# Designing a nanobody against a Planococcus PilZ domain-containing protein

Target sequence: MSDNRREFFRVSFVRAITGKVGLSEKEEVLVDISSLSAGGLVFEAYLDFALYEQVICSFELLGEPFQLEGKIIRKVAKEHNFEYAVQFNAGQRSVSKLFQQLNTYQIRKRKSVLND

Starting nanobody: EVQLVESGGRLVRTGGSLRLSCAASGFTVISYTVGWFRQAPGKEREVVAAITAGTDTTWHADSVKGRFTISRDNAKNTVYLQMNSLKPEDTAVYYCAAGSSIILKRSNVDYWGQGTQVTVSS

A model of the two together, with the target as the first chain:
Amino acid sequence: MSDNRREFFRVSFVRAITGKVGLSEKEEVLVDISSLSAGGLVFEAYLDFALYEQVICSFELLGEPFQLEGKIIRKVAKEHNFEYAVQFNAGQRSVSKLFQQLNTYQIRKRKSVLND
Amino acid sequence: EVQLVESGGRLVRTGGSLRLSCAASGFTVISYTVGWFRQAPGKEREVVAAITAGTDTTWHADSVKGRFTISRDNAKNTVYLQMNSLKPEDTAVYYCAAGSSIILKRSNVDYWGQGTQVTVSS
């Protein structure tokens, strides 16, 4: 490792996965999640969220559901929608399982590419 | 076979109203994000409204917000665009489009209709 430290890797999806983001479980909207790590995610949505807003993010990875709380730390206006980055709140129990599933996903993706 | 069939485009006067219909077959409209694009002469197709998969969440471009309303009738497998307070700038071919992503973009449309001409005279 060139900088001699461990880093959370980011999975970028060729085709965005569908998730939900909202201020509460009752006020979630469907979104396109384009990348995911143990520390956060990037999503696109039509809905205008405020920068630094606390949100709940729900999605599936490898058939397993996740629900994580986070804060919007980046907001970019696009021509017809918005792109957001979310940093997950510290201390959430499901982060360990998410890390495991991301590792499994990346191993399967790398094996698929090598076999092609 | 998947088909999107637009209807309802015609000539109307400025300030008039028009409702476009998009009848879908070969898939269920609630399973896709469905929307309307328009293409004026010499311009790129641009999205003007969308209704998302799974829910009735809608989006409208700023240029049509307050004047156009997208809606979905799941029983008829049909999506509508109600167009009020029409302006000459709204003159275009209107296309129905469907995609599996939540954000509907020209680049991620899976199915296009043939288009229906809307002409707004002064």

All structures and outcomes described here are computed predictions, and none has been measured.

## CDR3 and the target strands around Asp32

Problem: The binder's Ile103, in CDR3, packs against target Glu44, Ala45, Tyr46 and Asn81, while its backbone hydrogen-bonds to target Asp32. What does Ile103→Tyr do?

Solution: Predicted binding is greatly reduced, and the model cannot place the nanobody reliably. A long, rigid aromatic side chain probably does not fit where the compact, branched isoleucine sits. The starting sequence remains the working design.

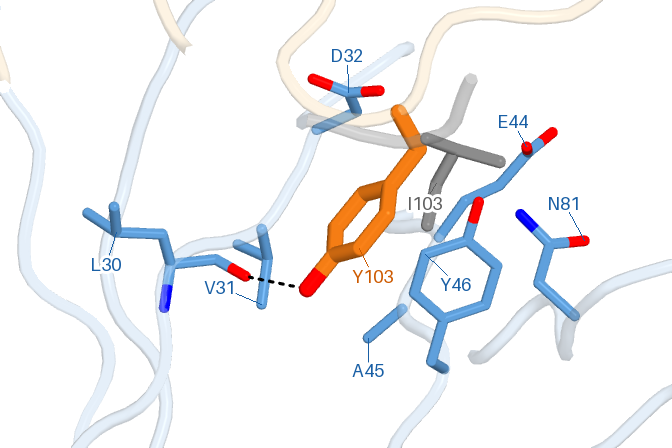
Ile103→Tyr, with the old side chain in gray, the new one in orange, and target residues including Asp32, Glu44, Tyr46 and Asn81 in blue. Only one of the repeated predictions is pictured each time, with dashes for its possible hydrogen bonds; the discussion ignores those that don't recur across predictions.

Problem: Nearby in CDR3, Ser101 only grazes target Asp32. How does Ser101→Arg fare?

Solution: This substitution is expected to enhance affinity. Arg101 forms a salt bridge with target Asp32 and a hydrogen bond to the backbone of target Ala16. Its length and positive charge seem to engage partners that serine can hardly reach. Arg101 joins the working design.

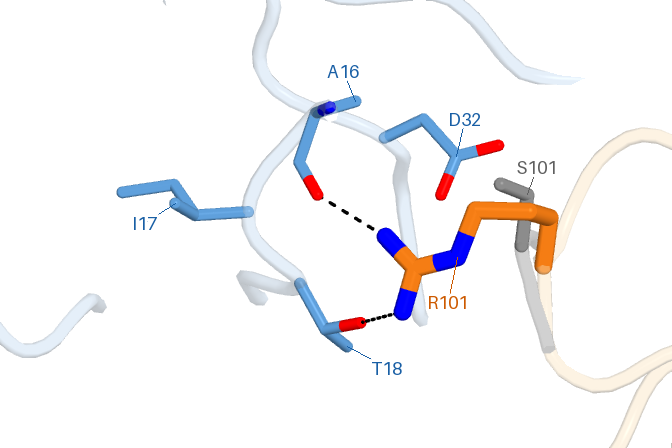
Ser101→Arg beside target Ala16, Ile17, Thr18 and Asp32.

Problem: In CDR2, Thr57 lightly brushes target Val29 and Tyr46. In CDR3, Ile102 rests on target Thr18, Leu30, Val31 and Asp32, with a backbone hydrogen bond to Asp32. What follows from Thr57→Ser/Ile102→Gly?

Solution: By the model, this mutant is far less likely to bind, and no dependable complex emerges. Glycine removes the side chain covering the target strands and makes the loop more flexible. That is the likelier cause, although the two substitutions are not separated.

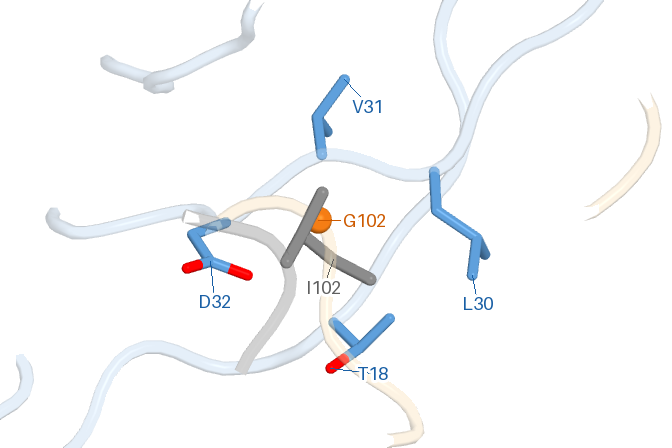
Ile102→Gly with target Thr18, Leu30, Val31 and Asp32.

Problem: Suppose only the binder's Ile102 changes, on that same patch of target Thr18 and Leu30 to Asp32. What is the effect of Ile102→Lys?

Solution: A large loss of affinity is expected, with the binding mode left uncertain. Lysine probably packs less snugly than a branched hydrocarbon, and partly burying its charge would be costly. The working design keeps Ile102.

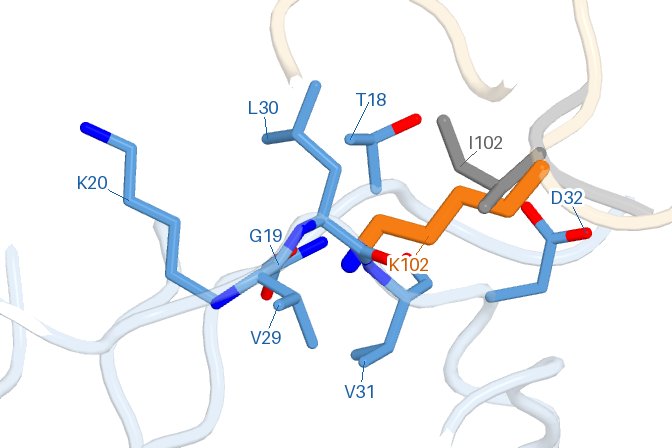
Ile102→Lys overlaid on the working design's pose, near target Thr18, Lys20, Leu30 and Asp32.

## CDR2 and CDR3 across target Leu30, Tyr46 and His80

Problem: In CDR2, Thr55 just reaches target Glu28. The binder's Trp59 lies against target Tyr46 and His80 and hydrogen-bonds to the His80 backbone. What happens with Thr55→Arg/Trp59→Gln?

Solution: Predicted binding is sharply reduced, and the model finds no convincing arrangement. Arginine near a glutamate looks attractive on paper, but any benefit may be outweighed by losing tryptophan's broad ring. This mutant alone cannot assign the blame.

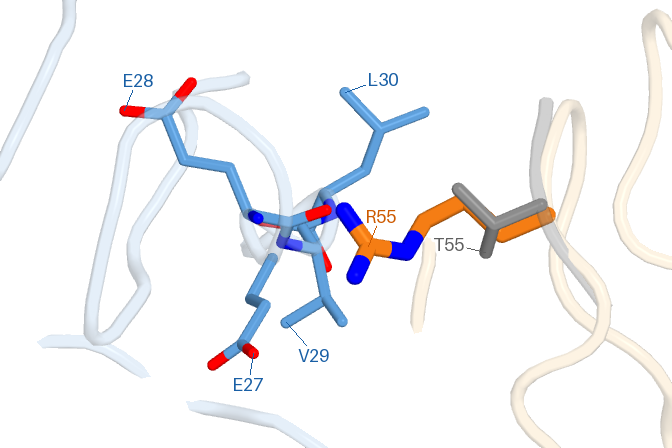
Thr55→Arg superimposed on the working design's pose, with target Glu27, Glu28, Val29 and Leu30.

Problem: Ala53 in CDR2 makes marginal contact with target Leu30, while the binder's Ile102 covers that leucine and its neighbors. How does Ala53→Pro/Ile102→Gly compare with the working design?

Solution: The pair is expected to reduce affinity severely, and it yields no trustworthy structure. Proline could distort CDR2, but Gly102 now appears in two poor mutants with different partners, which points to the missing side chain as a shared cause.

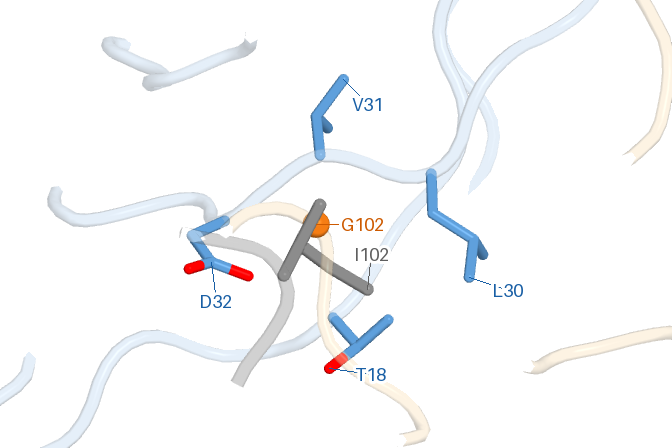
Ile102→Gly opposite target Thr18 and Leu30 to Asp32.

Problem: The binder's Ile102 contacts target Thr18 and Leu30 to Asp32, and its Leu104 makes a backbone hydrogen bond to target Tyr46. What does Ile102→Val/Leu104→Ile do?

Solution: Predicted binding is improved. Val102 gives up target Thr18 but keeps the other packing and its backbone hydrogen bond, and Ile104 preserves the bond to Tyr46. A salt bridge between binder Lys105 and target Glu44 disappears. These contacts do not explain the gain; perhaps the two β-branched residues suit the loop's bound shape. Both enter the working design, and neither can be credited alone.

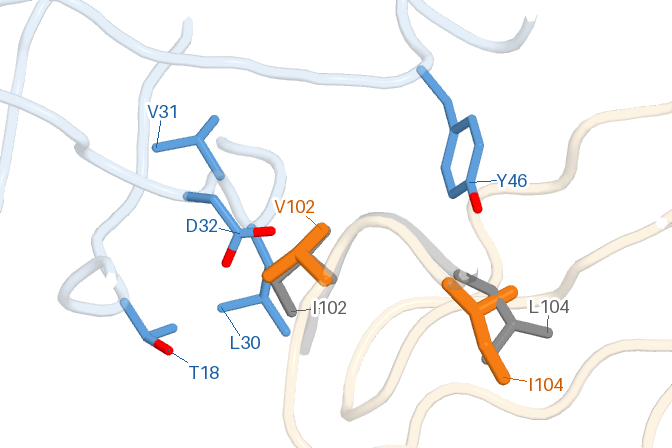
Ile102→Val/Leu104→Ile with target Thr18, Leu30, Val31, Asp32 and Tyr46.

Problem: The binder's Trp59 spans target Tyr46 and His80 and bonds to the latter's backbone. What does Trp59→Gln do by itself?

Solution: The model makes this mutant much less likely to bind. Gln59 still meets Tyr46 but loses both interactions with His80. Elsewhere, binder Thr52 leaves Tyr46, and binder Arg101 loses its salt bridge to target Asp32 while settling against target Arg15. The bridge from binder Lys105 to target Glu44 returns without compensating. The indole ring, which offers both a flat surface and a hydrogen-bond donor, appears to steady the wider interface, so Trp59 stays.

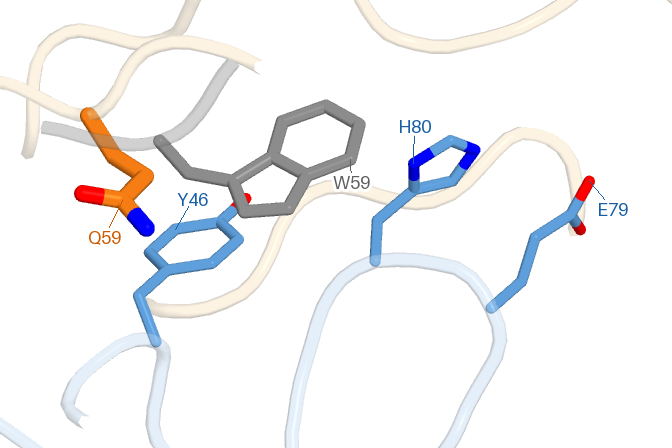
Trp59→Gln beside target Tyr46, Glu79 and His80.

## The surface between target Asp32 and Tyr46

Problem: The binder's Ile103 nestles among target Glu44, Ala45, Tyr46 and Asn81. How does Ile103→Arg fare?

Solution: Expected affinity drops steeply, and the nanobody has no well-defined position. Although Glu44 offers an opposite charge, arginine is probably too long and polar for this space. Taken with the tyrosine result, this suggests a limit on size.

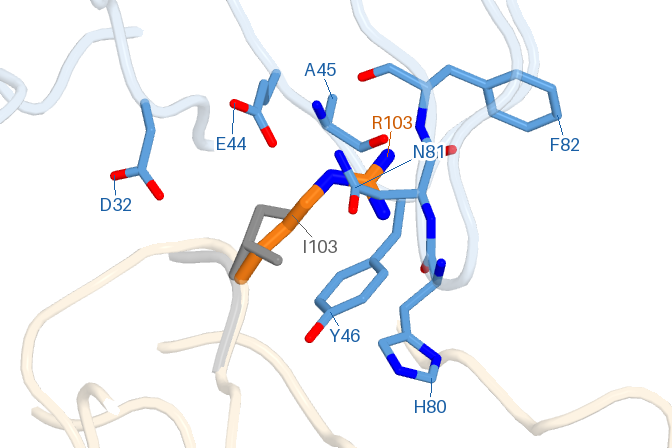
Ile103→Arg laid onto the working design's pose, among target Asp32, Glu44, Tyr46 and Asn81.

Problem: The binder's Arg101 lies against target Ala16 and Asp32, hydrogen-bonding to the backbone of the first and forming a salt bridge with the second. The backbone of binder Ile104 bonds to target Tyr46. What comes of Arg101→Asn/Ile104→His?

Solution: Binding becomes far less likely by the model, which gives no reliable contacts to inspect. Asparagine lacks the charge for the salt bridge, and histidine may alter the loop's shape. Either or both could be responsible.

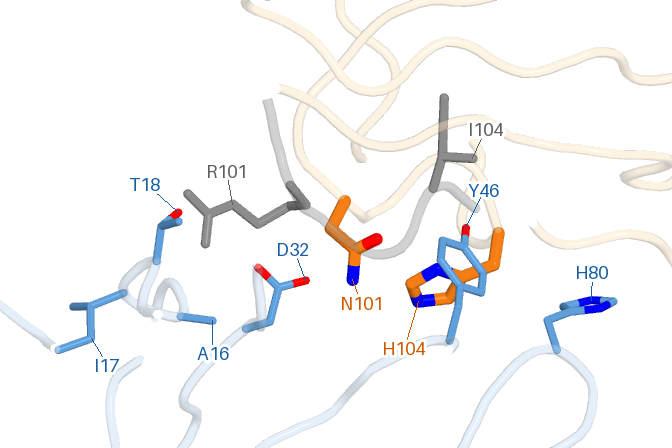
Arg101→Asn/Ile104→His overlaid on the working design's pose, with target Ala16, Asp32, Tyr46 and His80.

Problem: Ala50 in CDR2 sits against target Tyr46. What is the effect of Ala50→Gly?

Solution: Predicted binding is strongly reduced, and the complex is no longer placed with confidence. Only a methyl group is removed, but that may leave a gap beside the tyrosine or loosen the backbone supporting CDR2. Ala50 is retained.

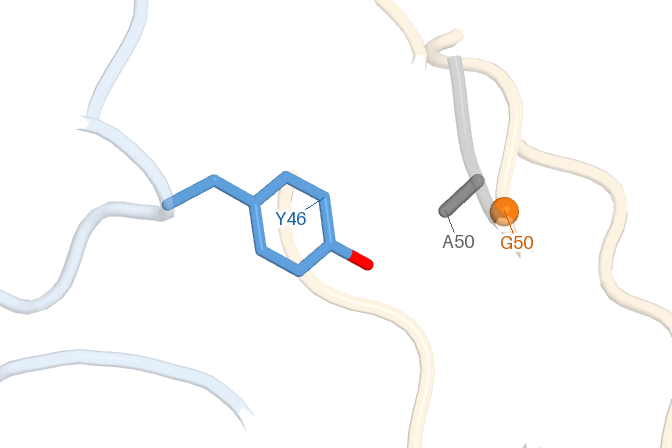
Ala50→Gly next to target Tyr46.

Problem: The binder's Arg101 engages target Ala16 and Asp32, and its Ile103 fits against target Glu44 to Tyr46 and Asn81. What happens with Arg101→Ser/Ile103→Val?

Solution: This mutant is expected to reduce affinity, though less drastically. Val103 keeps all of isoleucine's partners, whereas Ser101 merely skims Asp32. Binder Lys105 again pairs with target Glu44. Since arginine outperforms serine in the earlier single substitution, its removal probably explains some of the loss, but valine may contribute too. Neither substitution is kept.

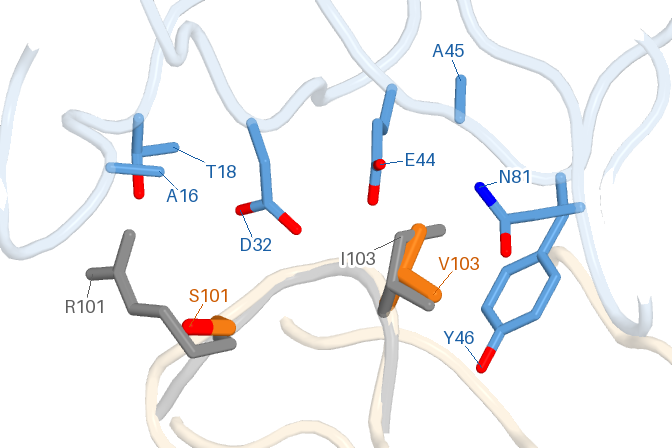
Arg101→Ser/Ile103→Val with target Ala16, Asp32, Glu44, Tyr46 and Asn81.

Problem: The binder's Ile103 and Ile104 make backbone hydrogen bonds to target Asp32 and Tyr46, respectively, and Ile103 also packs around target Ala45. What does Ile103→Ser/Ile104→Pro do?

Solution: There is a large reduction in predicted binding, with no credible docking arrangement. Serine offers little hydrophobic surface, while proline restricts the backbone and lacks an amide hydrogen. The pair plausibly disrupts both packing and hydrogen bonding.

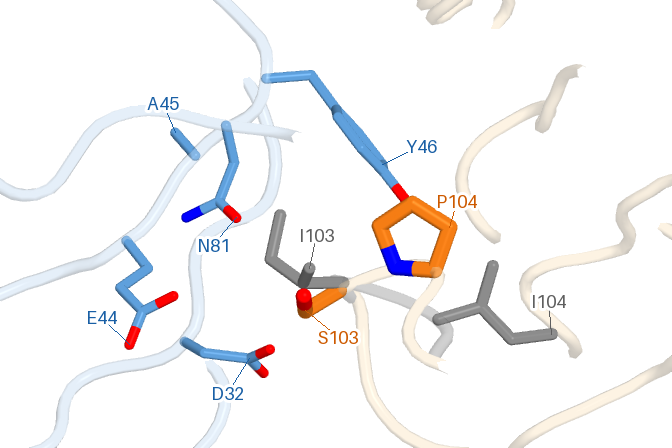
Ile103→Ser/Ile104→Pro superimposed on the working design's pose, near target Asp32, Glu44, Ala45 and Tyr46.

Problem: The binder's Val102 lies along target Leu30 to Asp32, with a backbone bond to Asp32. Its Lys105, also in CDR3, sits near the like-charged target Lys78. How does Val102→Gly/Lys105→Arg fare?

Solution: According to the model, the mutant is much less likely to bind, and its placement is unresolved. Arginine would preserve any repulsion from Lys78. Glycine is the stronger suspect, because every mutant carrying Gly102 fares badly, although none tests it alone.

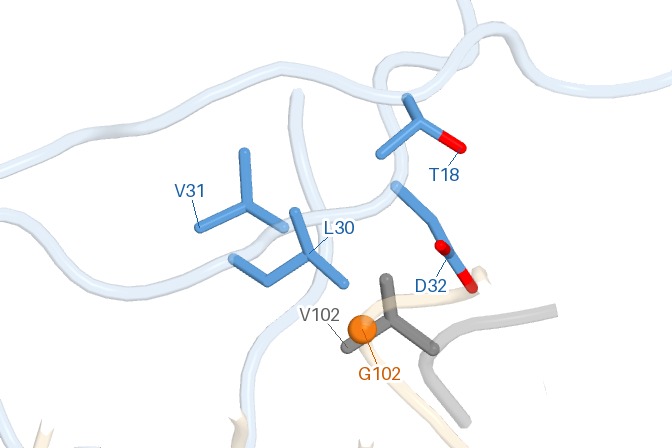
Val102→Gly with target Thr18, Leu30, Val31 and Asp32.

## The CDR2 edge near target Leu30

Problem: The binder's Ala53 is at the fringe of target Leu30, and its Ile104 bonds through the backbone to target Tyr46. What follows from Ala53→Ile/Ile104→Leu?

Solution: Predicted binding is reduced. Ile53 still scarcely meets Leu30, Leu104 keeps the backbone bond, and the bridge from binder Lys105 to target Glu44 reappears. The contacts offer no clear explanation. Extra bulk at 53 or the loss of β-branching at 104 might shift a loop. The working design stays as it is.

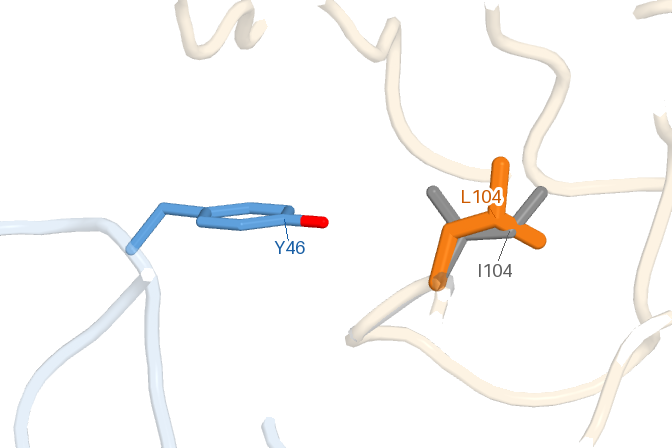
Ile104→Leu beside target Tyr46.

Problem: Gly54 in CDR2 has only a glancing contact with target Leu30. What does Gly54→Glu do?

Solution: The nanobody is more likely to bind, by the model. Glu54 forms a salt bridge with target Lys20 and rests against Leu30, while binder Thr55 now packs against target Val29. Glutamate seems to suit this edge because its methylene groups can cover the leucine as its carboxylate reaches the lysine. Glu54 is carried forward.

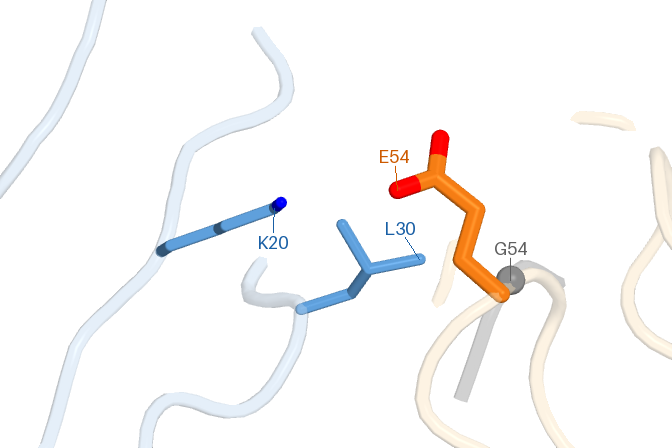
Gly54→Glu with target Lys20 and Leu30.

## The whole interface

The best design overall carries Gly54→Glu/Ser101→Arg/Ile102→Val/Leu104→Ile, and its predicted binding is greatly improved over the start. In its confidently modelled interface, binder Ser100 also hydrogen-bonds to target Arg15. Binder Arg101 bonds to target Thr18 as well, despite lying near the positive charge of Arg15.

Final nanobody: EVQLVESGGRLVRTGGSLRLSCAASGFTVISYTVGWFRQAPGKEREVVAAITAETDTTWHADSVKGRFTISRDNAKNTVYLQMNSLKPEDTAVYYCAAGSRVIIKRSNVDYWGQGTQVTVSS

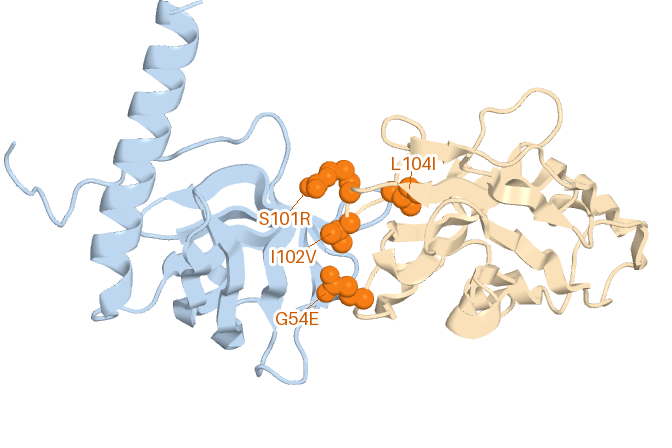
The final complex, with the target in pale blue, the binder in pale orange, and side chains that differ from the start as orange spheres.

The predictions favor a CDR3 whose backbone at positions 102 to 104 hydrogen-bonds to target Asp32 and Tyr46, and whose side chains there are compact, branched and hydrophobic. Val102, Ile103 and Ile104 are the best combination tried. In CDR2, they favor Ala50 against target Tyr46 and the large aromatic Trp59 across target Tyr46 and His80. Binder Val47 and Thr52 also touch this patch, but their preferences are untested.

Around that core, the model favors complementary charges: binder Arg101 for target Asp32, and binder Glu54 for target Lys20. A salt bridge is no guarantee, however, since the one from binder Lys105 to target Glu44 returns in several mutants with lower predicted affinity.

The predictions argue against bulky or charged residues at binder position 103, lysine at 102, glycine at 50 and probably at 102, and exchanging the ring of Trp59 for a smaller polar side chain.